Scientist: How can a binder cover exposed hydrophobic side chains when acidic ones sit right beside them? That is the problem at this site on a phosphopantetheine-binding protein from Verrucomicrobiae.

The target sequence is: MTQSLSEVEAVVRPHLKLLSPEDTLTPEQSLGEAGLDSMASIDLLLDLEERFGVTIDDDNLTENSFATLAEIQNLIELSR

The starting design, a 72-residue minibinder, is: NSNNRRRRIRELRERLAERLRDIIESLRRQGRDDRSRRIIDRLERFLDRLEDEPDDEEFIRVLAAFLGVPPQ

Computed backbone of the complex, before any changes:
Amino acid sequence: MTQSLSEVEAVVRPHLKLLSPEDTLTPEQSLGEAGLDSMASIDLLLDLEERFGVTIDDDNLTENSFATLAEIQNLIELSR
Amino acid sequence: NSNNRRRRIRELRERLAERLRDIIESLRRQGRDDRSRRIIDRLERFLDRLEDEPDDEEFIRVLAAFLGVPPQ
Repeated sequence: MTQSLSEVEAVVRPHLKLLSPEDTLTPEQSLGEAGLDSMASIDLLLDLEERFGVTIDDDNLTENSFATLAEIQNLIELSR
Repeated sequence: NSNNRRRRIRELRERLAERLRDIIESLRRQGRDDRSRRIIDRLERFLDRLEDEPDDEEFIRVLAAFLGVPPQ
């Protein structure tokens, strides 16, 4: 089952330190520029696994996997 | 040149290992719950892979991007 971008956003948004609640988060927007740091990235990895019932294999990570919502959506699908 | 690239990769791996150890130490001081233990376990697996595959440039760059550690 493909995860919707809105479900992905709901998991990702709490980890973005520089994004205010009224800001729109687009699928292509840089999460790093929105405040995703090292600790938040690790925490998010575990939240994604728990929320979507997947195991994210280190071999499925790329340099861009946590760059945007769209890339995270793709990572979840690869991990099914 | 290839010697410069190998030196840069080795230095990046060492910075990643230091960053991971710092995060783990911070979590051990602050976190005492199952969540913190799961994060530590994941980070220790990253450290093990950096140690077991020290020449895997692709994984080193991937992990650097994931942790926000500049490659250089």

Colleague: Burying the hydrophobic surface risks stripping water from those charges. None of these binders has been made or assayed, so structures and outcomes alike are predictions.

Scientist: Each round mutates the best design so far, the template. The first is F66L, in helix 3. The binder's phenylalanine touches target S41, I42, L45 and F66, with a backbone hydrogen bond to S41. What happens?

Colleague: The modelled interaction gets stronger, and F66L enters the template. The leucine touches only target I42 and F66. Binder R35 gains contact with target L46, while several contacts elsewhere disappear. A smaller side chain may let the helices settle differently, but the contacts alone don't explain the gain.

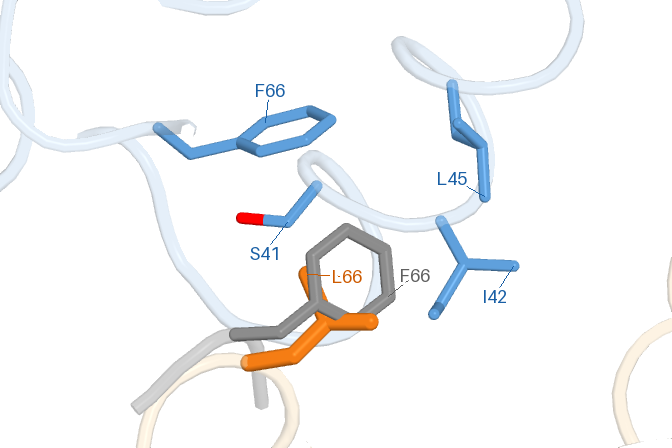
F66L beside target S41, I42, L45 and F66, with the old side chain gray, the new one orange and target residues blue. Each close-up shows one of several predicted models, with close polar atoms joined by dashes; a bond that most other predictions lack is treated as absent in the text.

Scientist: What about I9M/E58H, in helices 1 and 3? Neither original residue has a steady target contact.

Colleague: Predicted binding is about the same, so the template stays. M9 makes no lasting contact, and H58 hydrogen-bonds to the backbone of target L61. Binder L67 loses target I42, which may offset the new bond.

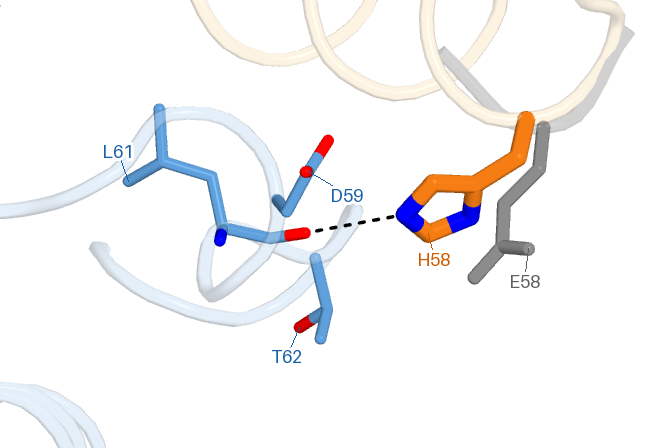
E58H near target D59, L61 and T62.

Scientist: E58K/V62A changes that same glutamate along with a helix 3 valine that rests against target L61 and T62. How does it fare?

Colleague: It is a better predicted binder, and both mutations carry forward. K58 hydrogen-bonds to the backbone of target D59, and A62 keeps the valine's partners. Lysine may suit the acidic surroundings, or alanine may fit more easily against the loop; this round can't separate them.

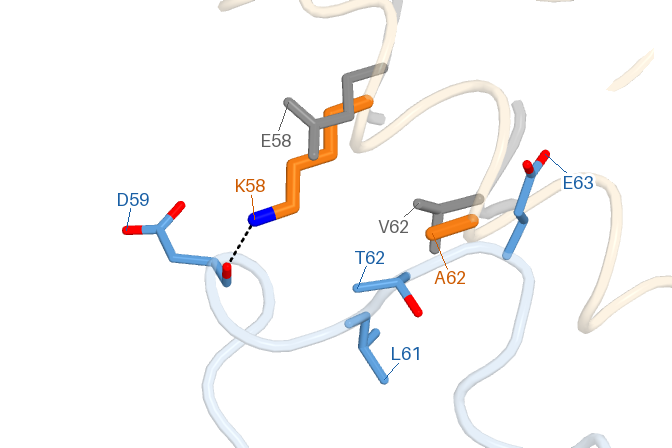
E58K/V62A with target D59, L61, T62 and E63.

Scientist: In helix 2, binder L43 lies against target I42. What does L43F do?

Colleague: It gives a predicted loss, so leucine stays. The ring still meets target I42, but binder L67 loses that residue and binder I23 loses target M39. The extra bulk probably disturbs the neighbouring packing.

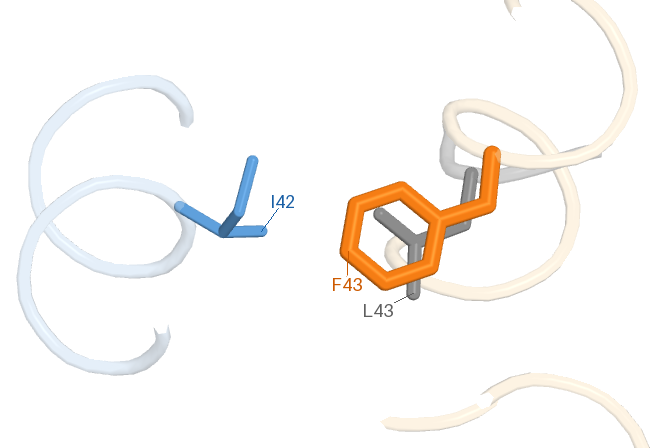
L43F beside target I42.

Scientist: And E25A, at a helix 1 glutamate with no regular partner on the target?

Colleague: The prediction is essentially unchanged, and the mutation isn't kept. Alanine finds no partner either, as expected of a position outside the interface.

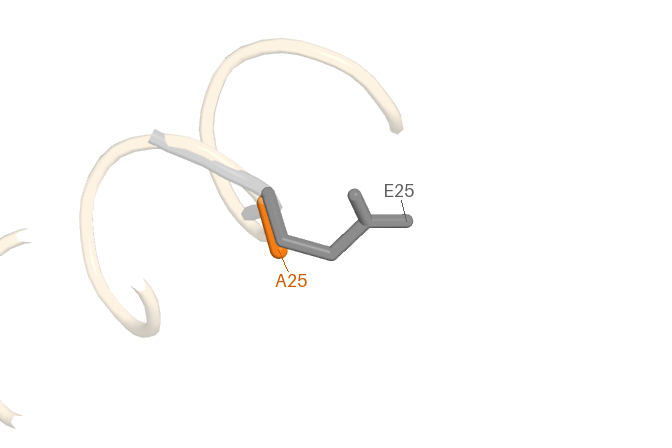
E25A, with no target residue close enough to draw.

Scientist: In N1S/R49T, the terminal asparagine has no steady contact, while R49 in helix 2 forms a salt bridge with target D59. What is the result?

Colleague: The pair is computed to be favorable and joins the template. T49 sits against target D58 and hydrogen-bonds to it, although binder E53 now lies near the like-charged target D59. Since S1 doesn't engage the target, threonine is the likelier contributor, but neither mutation is isolated.

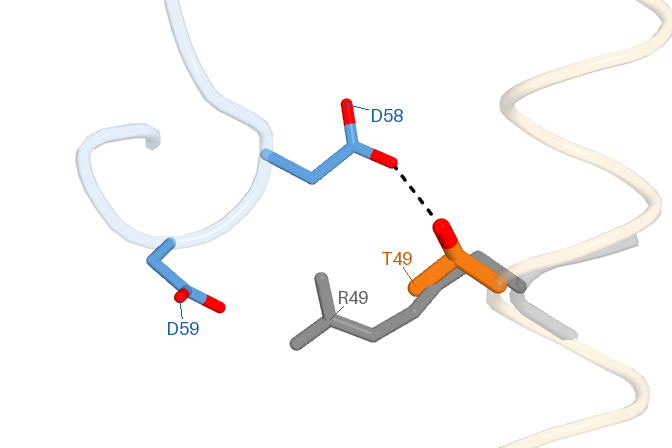
R49T with target D58 and D59.

Scientist: R35L/R42T replaces two helix 2 arginines. R35 forms salt bridges with target D43 and D47, bonds to the D43 backbone and touches L46. R42 lies across target L45 and L46, bonds to the I56 backbone and pairs with D58. What follows?

Colleague: The modelled interaction gets much weaker, and both arginines stay. L35 only grazes target L46, and T42 hardly reaches L45 and L46. Binder R45 picks up target D58, apparently too little to replace the lost polar network.

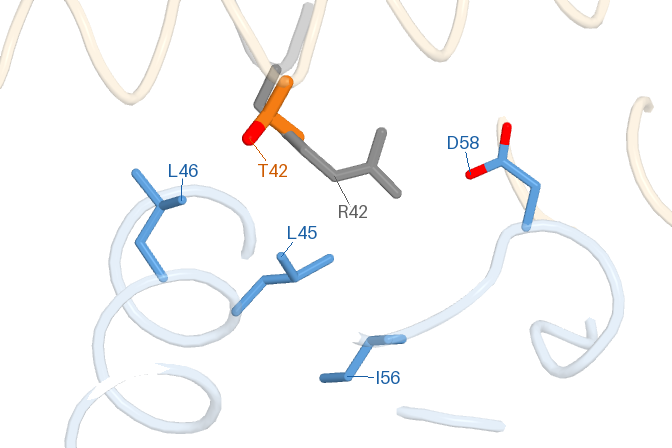
R42T with target L45, L46, I56 and D58.

Scientist: What about R35L alone, at the arginine that meets target D43, L46 and D47?

Colleague: That is a poorer predicted binder and is set aside, though it loses less than the pair. L35 just brushes target D43, and the missing salt bridges probably account for the drop. The comparison suggests that R42T adds a cost of its own.

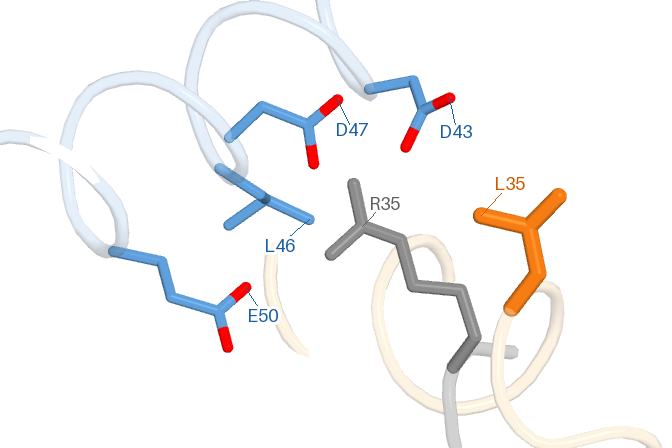
R35L with target D43, L46, D47 and E50.

Scientist: R35F puts an aromatic ring at that position, by the same acids and target L46. How does it compare with the template?

Colleague: It is far inferior by the score and isn't adopted. No reliable bound arrangement emerges, so there are no contacts to interpret. Plausibly, a rigid, uncharged ring both forfeits the salt bridges and fits badly among carboxylates.

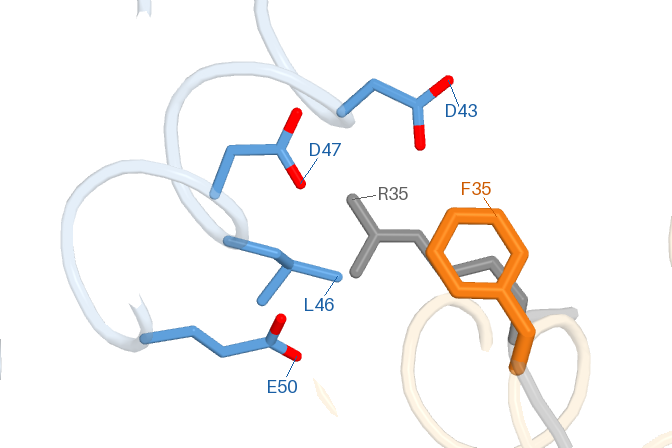
R35F laid onto the template's pose, near target D43, L46, D47 and E50.

Scientist: Also in helix 2, binder I39 touches target L46, and binder L43 touches target I42. What comes of I39K/L43F?

Colleague: A large predicted loss, leaving the template as it is. The binder's placement is again uncertain. Because L43F alone costs less, lysine probably adds harm, perhaps by bringing a charge into hydrophobic packing.

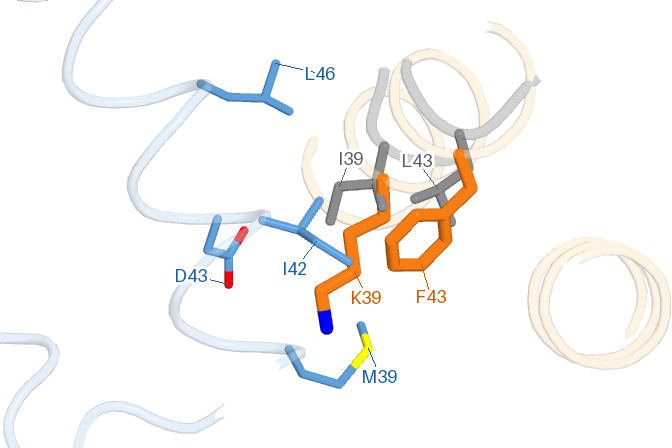
I39K/L43F laid onto the template's pose, near target M39, I42, D43 and L46.

Scientist: Binder F59, in helix 3, leans on target D58. What does F59W give?

Colleague: It is computed to be strongly unfavorable, so phenylalanine remains. Tryptophan still touches target D58, but binder F46 loses its contact with that aspartate and T49 its hydrogen bond. Binder I23 also leaves target M39. The larger ring seems to displace its neighbours.

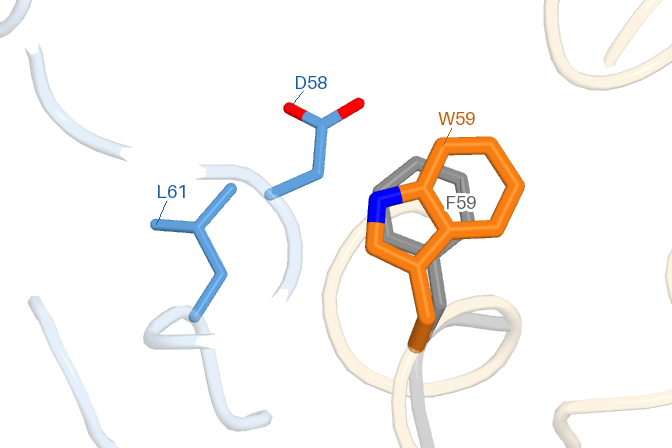
F59W with target D58 and L61.

Scientist: Further along helix 3, A65 contacts target E63 and L67 contacts target I42. How does A65S/L67G do?

Colleague: It is a much poorer predicted binder and is dropped. S65 keeps target E63 and adds a hydrogen bond to its backbone, while G67 merely skims target S38. Glycine removes the leucine's packing and may loosen the helix, though serine could share the blame.

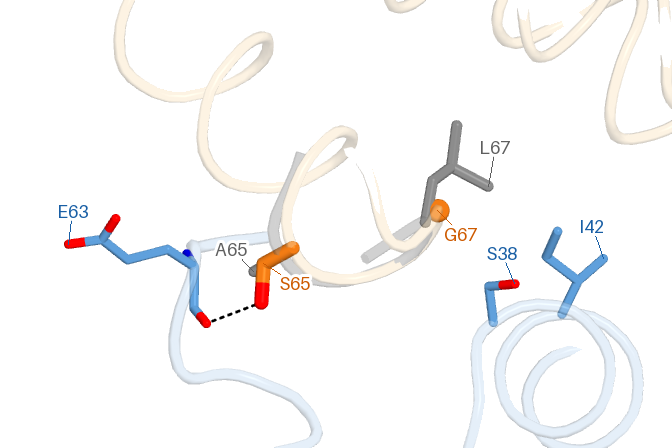
A65S/L67G with target S38, I42 and E63.

Scientist: And I39H/F59P, where the isoleucine meets target L46 and the phenylalanine meets target D58?

Colleague: The modelled interaction becomes far weaker, and neither is kept. H39 touches target D43 and L46 and hydrogen-bonds to D43, but P59 has no stable contact. Proline tends to disrupt helices, so it is a likely culprit, without clearing histidine.

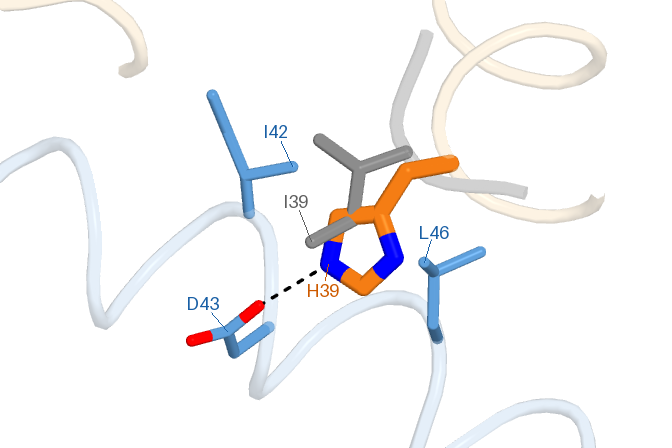
I39H with target I42, D43 and L46.

Scientist: R35N/A62G alters the arginine at target D43, L46 and D47, plus the alanine against target L61 and T62. What is predicted?

Colleague: A predicted loss, so the template holds. N35 scarcely reaches target D43, and G62 only skirts the loop from L61 to E63. Binder R38 takes up a salt bridge with target D47, which may cushion the change. Both replacements look too short for their predecessors' roles.

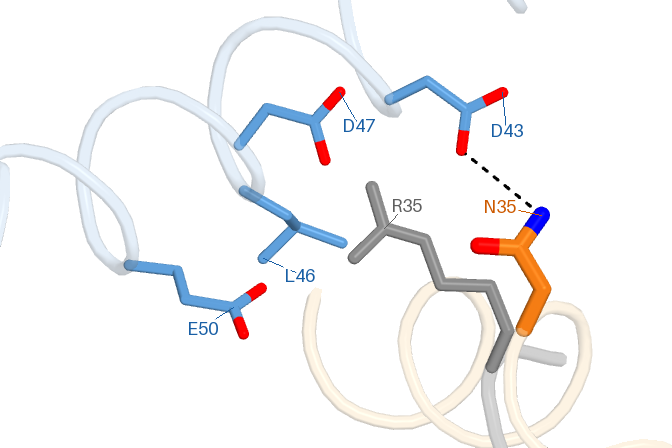
R35N with target D43, L46, D47 and E50.

Scientist: R42A/A62E changes the arginine spanning target L45, L46, I56 and D58, and the alanine beside target L61 and T62. Where does that lead?

Colleague: It is far inferior by the score and is discarded, with no dependable model of the complex. Alanine can't supply the arginine's polar bonds, and glutamate may be repelled by the acidic loop, but their separate effects are unknown.

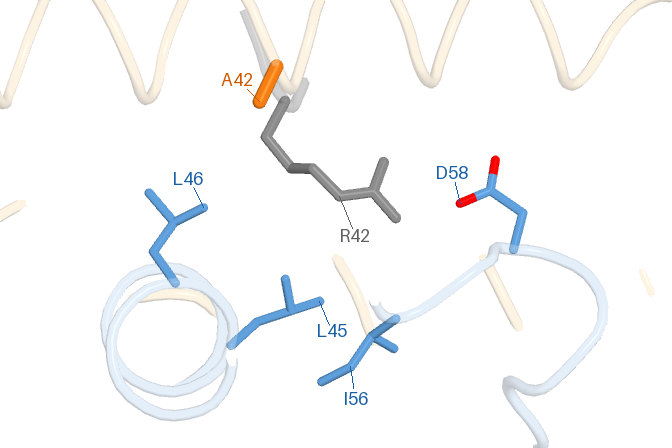
R42A laid onto the template's pose, near target L45, L46, I56 and D58.

Scientist: I9M/K58E restores the original glutamate. Binder I9 has no steady partner, and K58 bonds to the backbone of target D59. What is the effect?

Colleague: Predicted binding stays about level, and the template keeps I9 and K58. M9 remains unengaged, and E58 makes only glancing contact with target L61 and T62. The lysine's bond thus seems dispensable, which points to V62A as the likelier source of the gain from E58K/V62A.

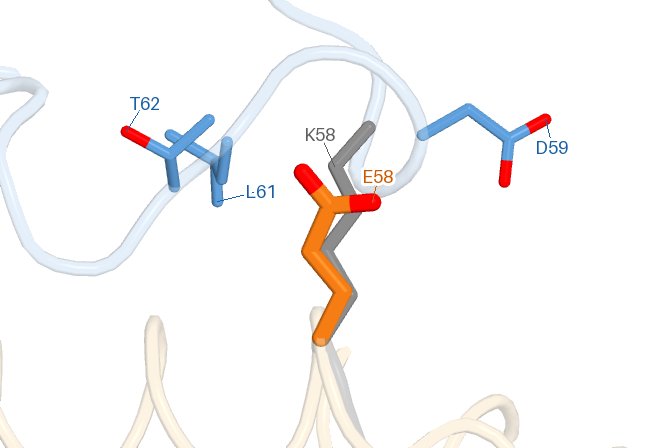
K58E with target D59, L61 and T62.

Scientist: How about I39L/F59Y, at the isoleucine on target L46 and the phenylalanine on target D58?

Colleague: The pair is computed to be unfavorable and isn't retained. L39 reaches target I42, D43 and L46, and Y59 adds a hydrogen bond to D58. Those added contacts don't explain the loss, though the altered shapes might strain the packing.

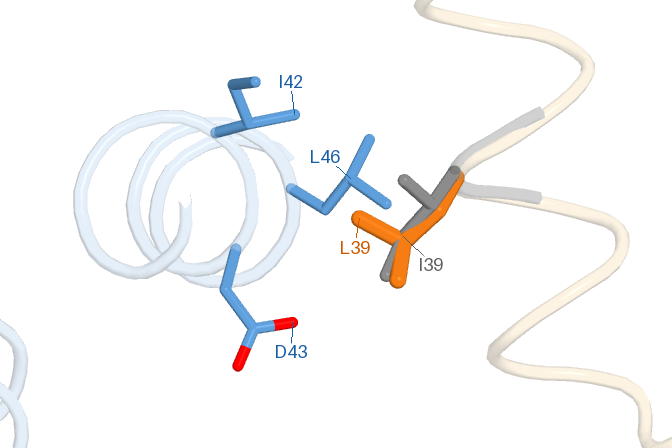
I39L with target I42, D43 and L46.

Scientist: In helix 1, binder I23 rests on target M39. What happens with I23R?

Colleague: There is a large predicted loss, so isoleucine stays. R23 keeps target M39 and forms a salt bridge with D43, but binder R35 loses its bond to the D43 backbone, and both R35 and R42 leave target L46. The new arginine may unsettle the existing ones.

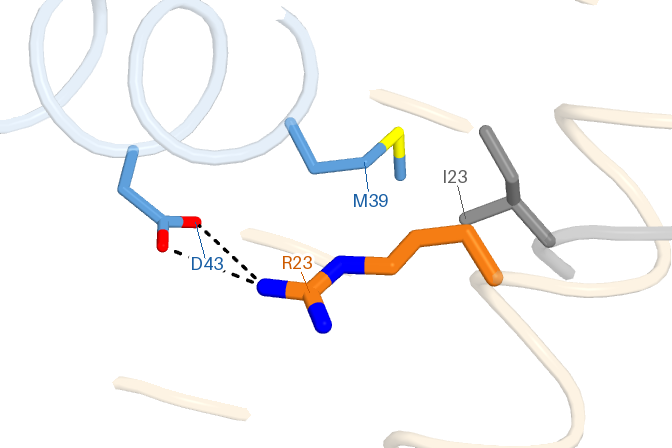
I23R with target M39 and D43.

Scientist: And R42V/L66M? The arginine engages target L45, L46, I56 and D58, and the leucine now touches target S41 and F66.

Colleague: The modelled interaction gets weaker, and neither is adopted. V42 still meets target L45 and L46, while M66 keeps only target F66. Binder R45 takes over the bonds to target I56 and D58, perhaps compensating in part. Either mutation could contribute to the drop.

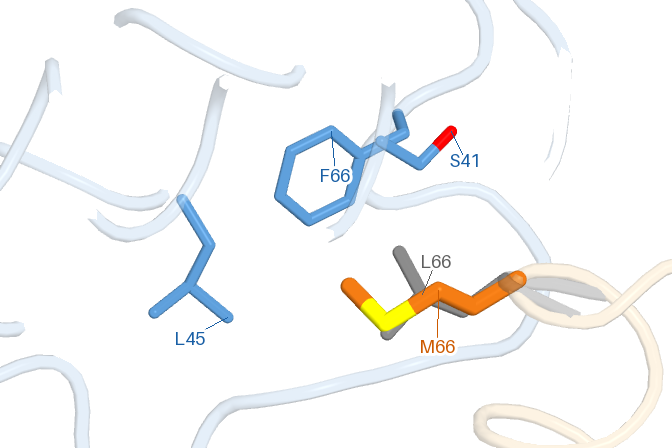
L66M with target S41, L45 and F66.

Scientist: Which design comes out best overall?

Colleague: The one carrying N1S/R49T/E58K/V62A/F66L, a far better predicted binder than the start, with a confidently modelled interface.

Its sequence is: SSNNRRRRIRELRERLAERLRDIIESLRRQGRDDRSRRIIDRLERFLDTLEDEPDDEKFIRALAALLGVPPQ

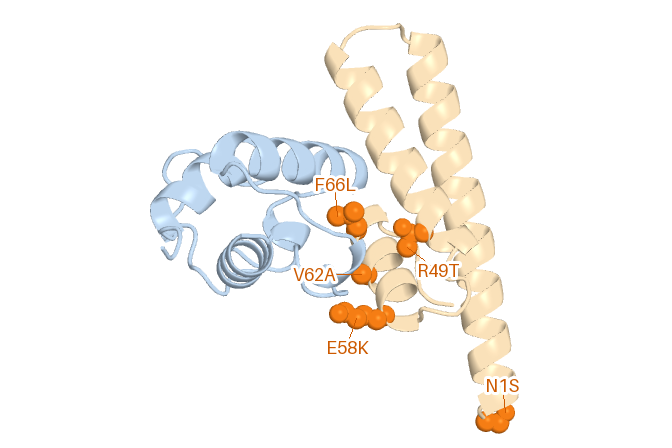
The final complex, with the target pale blue, the binder pale orange and side chains that differ from the start as orange spheres.

Scientist: So what does this target want from a binder?

Colleague: The predictions favor arginines at binder positions 35 and 42, whose long chains cover target leucines while their charged tips reach D43, D47 and D58. Around them, they favor aliphatic side chains: binder I23 on target M39, I39 on L46, L43 and L67 on I42, and L66 on target F66. Binder F46, T49 and F59 meet target D58, and a small alanine at 62 fits against target L61 and T62. Binder positions 9, 25 and 58 appear tolerant.

They argue against removing either arginine, enlarging 43 or 59, or putting arginine at 23. Paired mutations also cast doubt on charges at 39 or 62, and on glycine or proline in helix 3. An extra hydrogen bond or salt bridge doesn't ensure a predicted gain, especially when the surrounding packing is disturbed.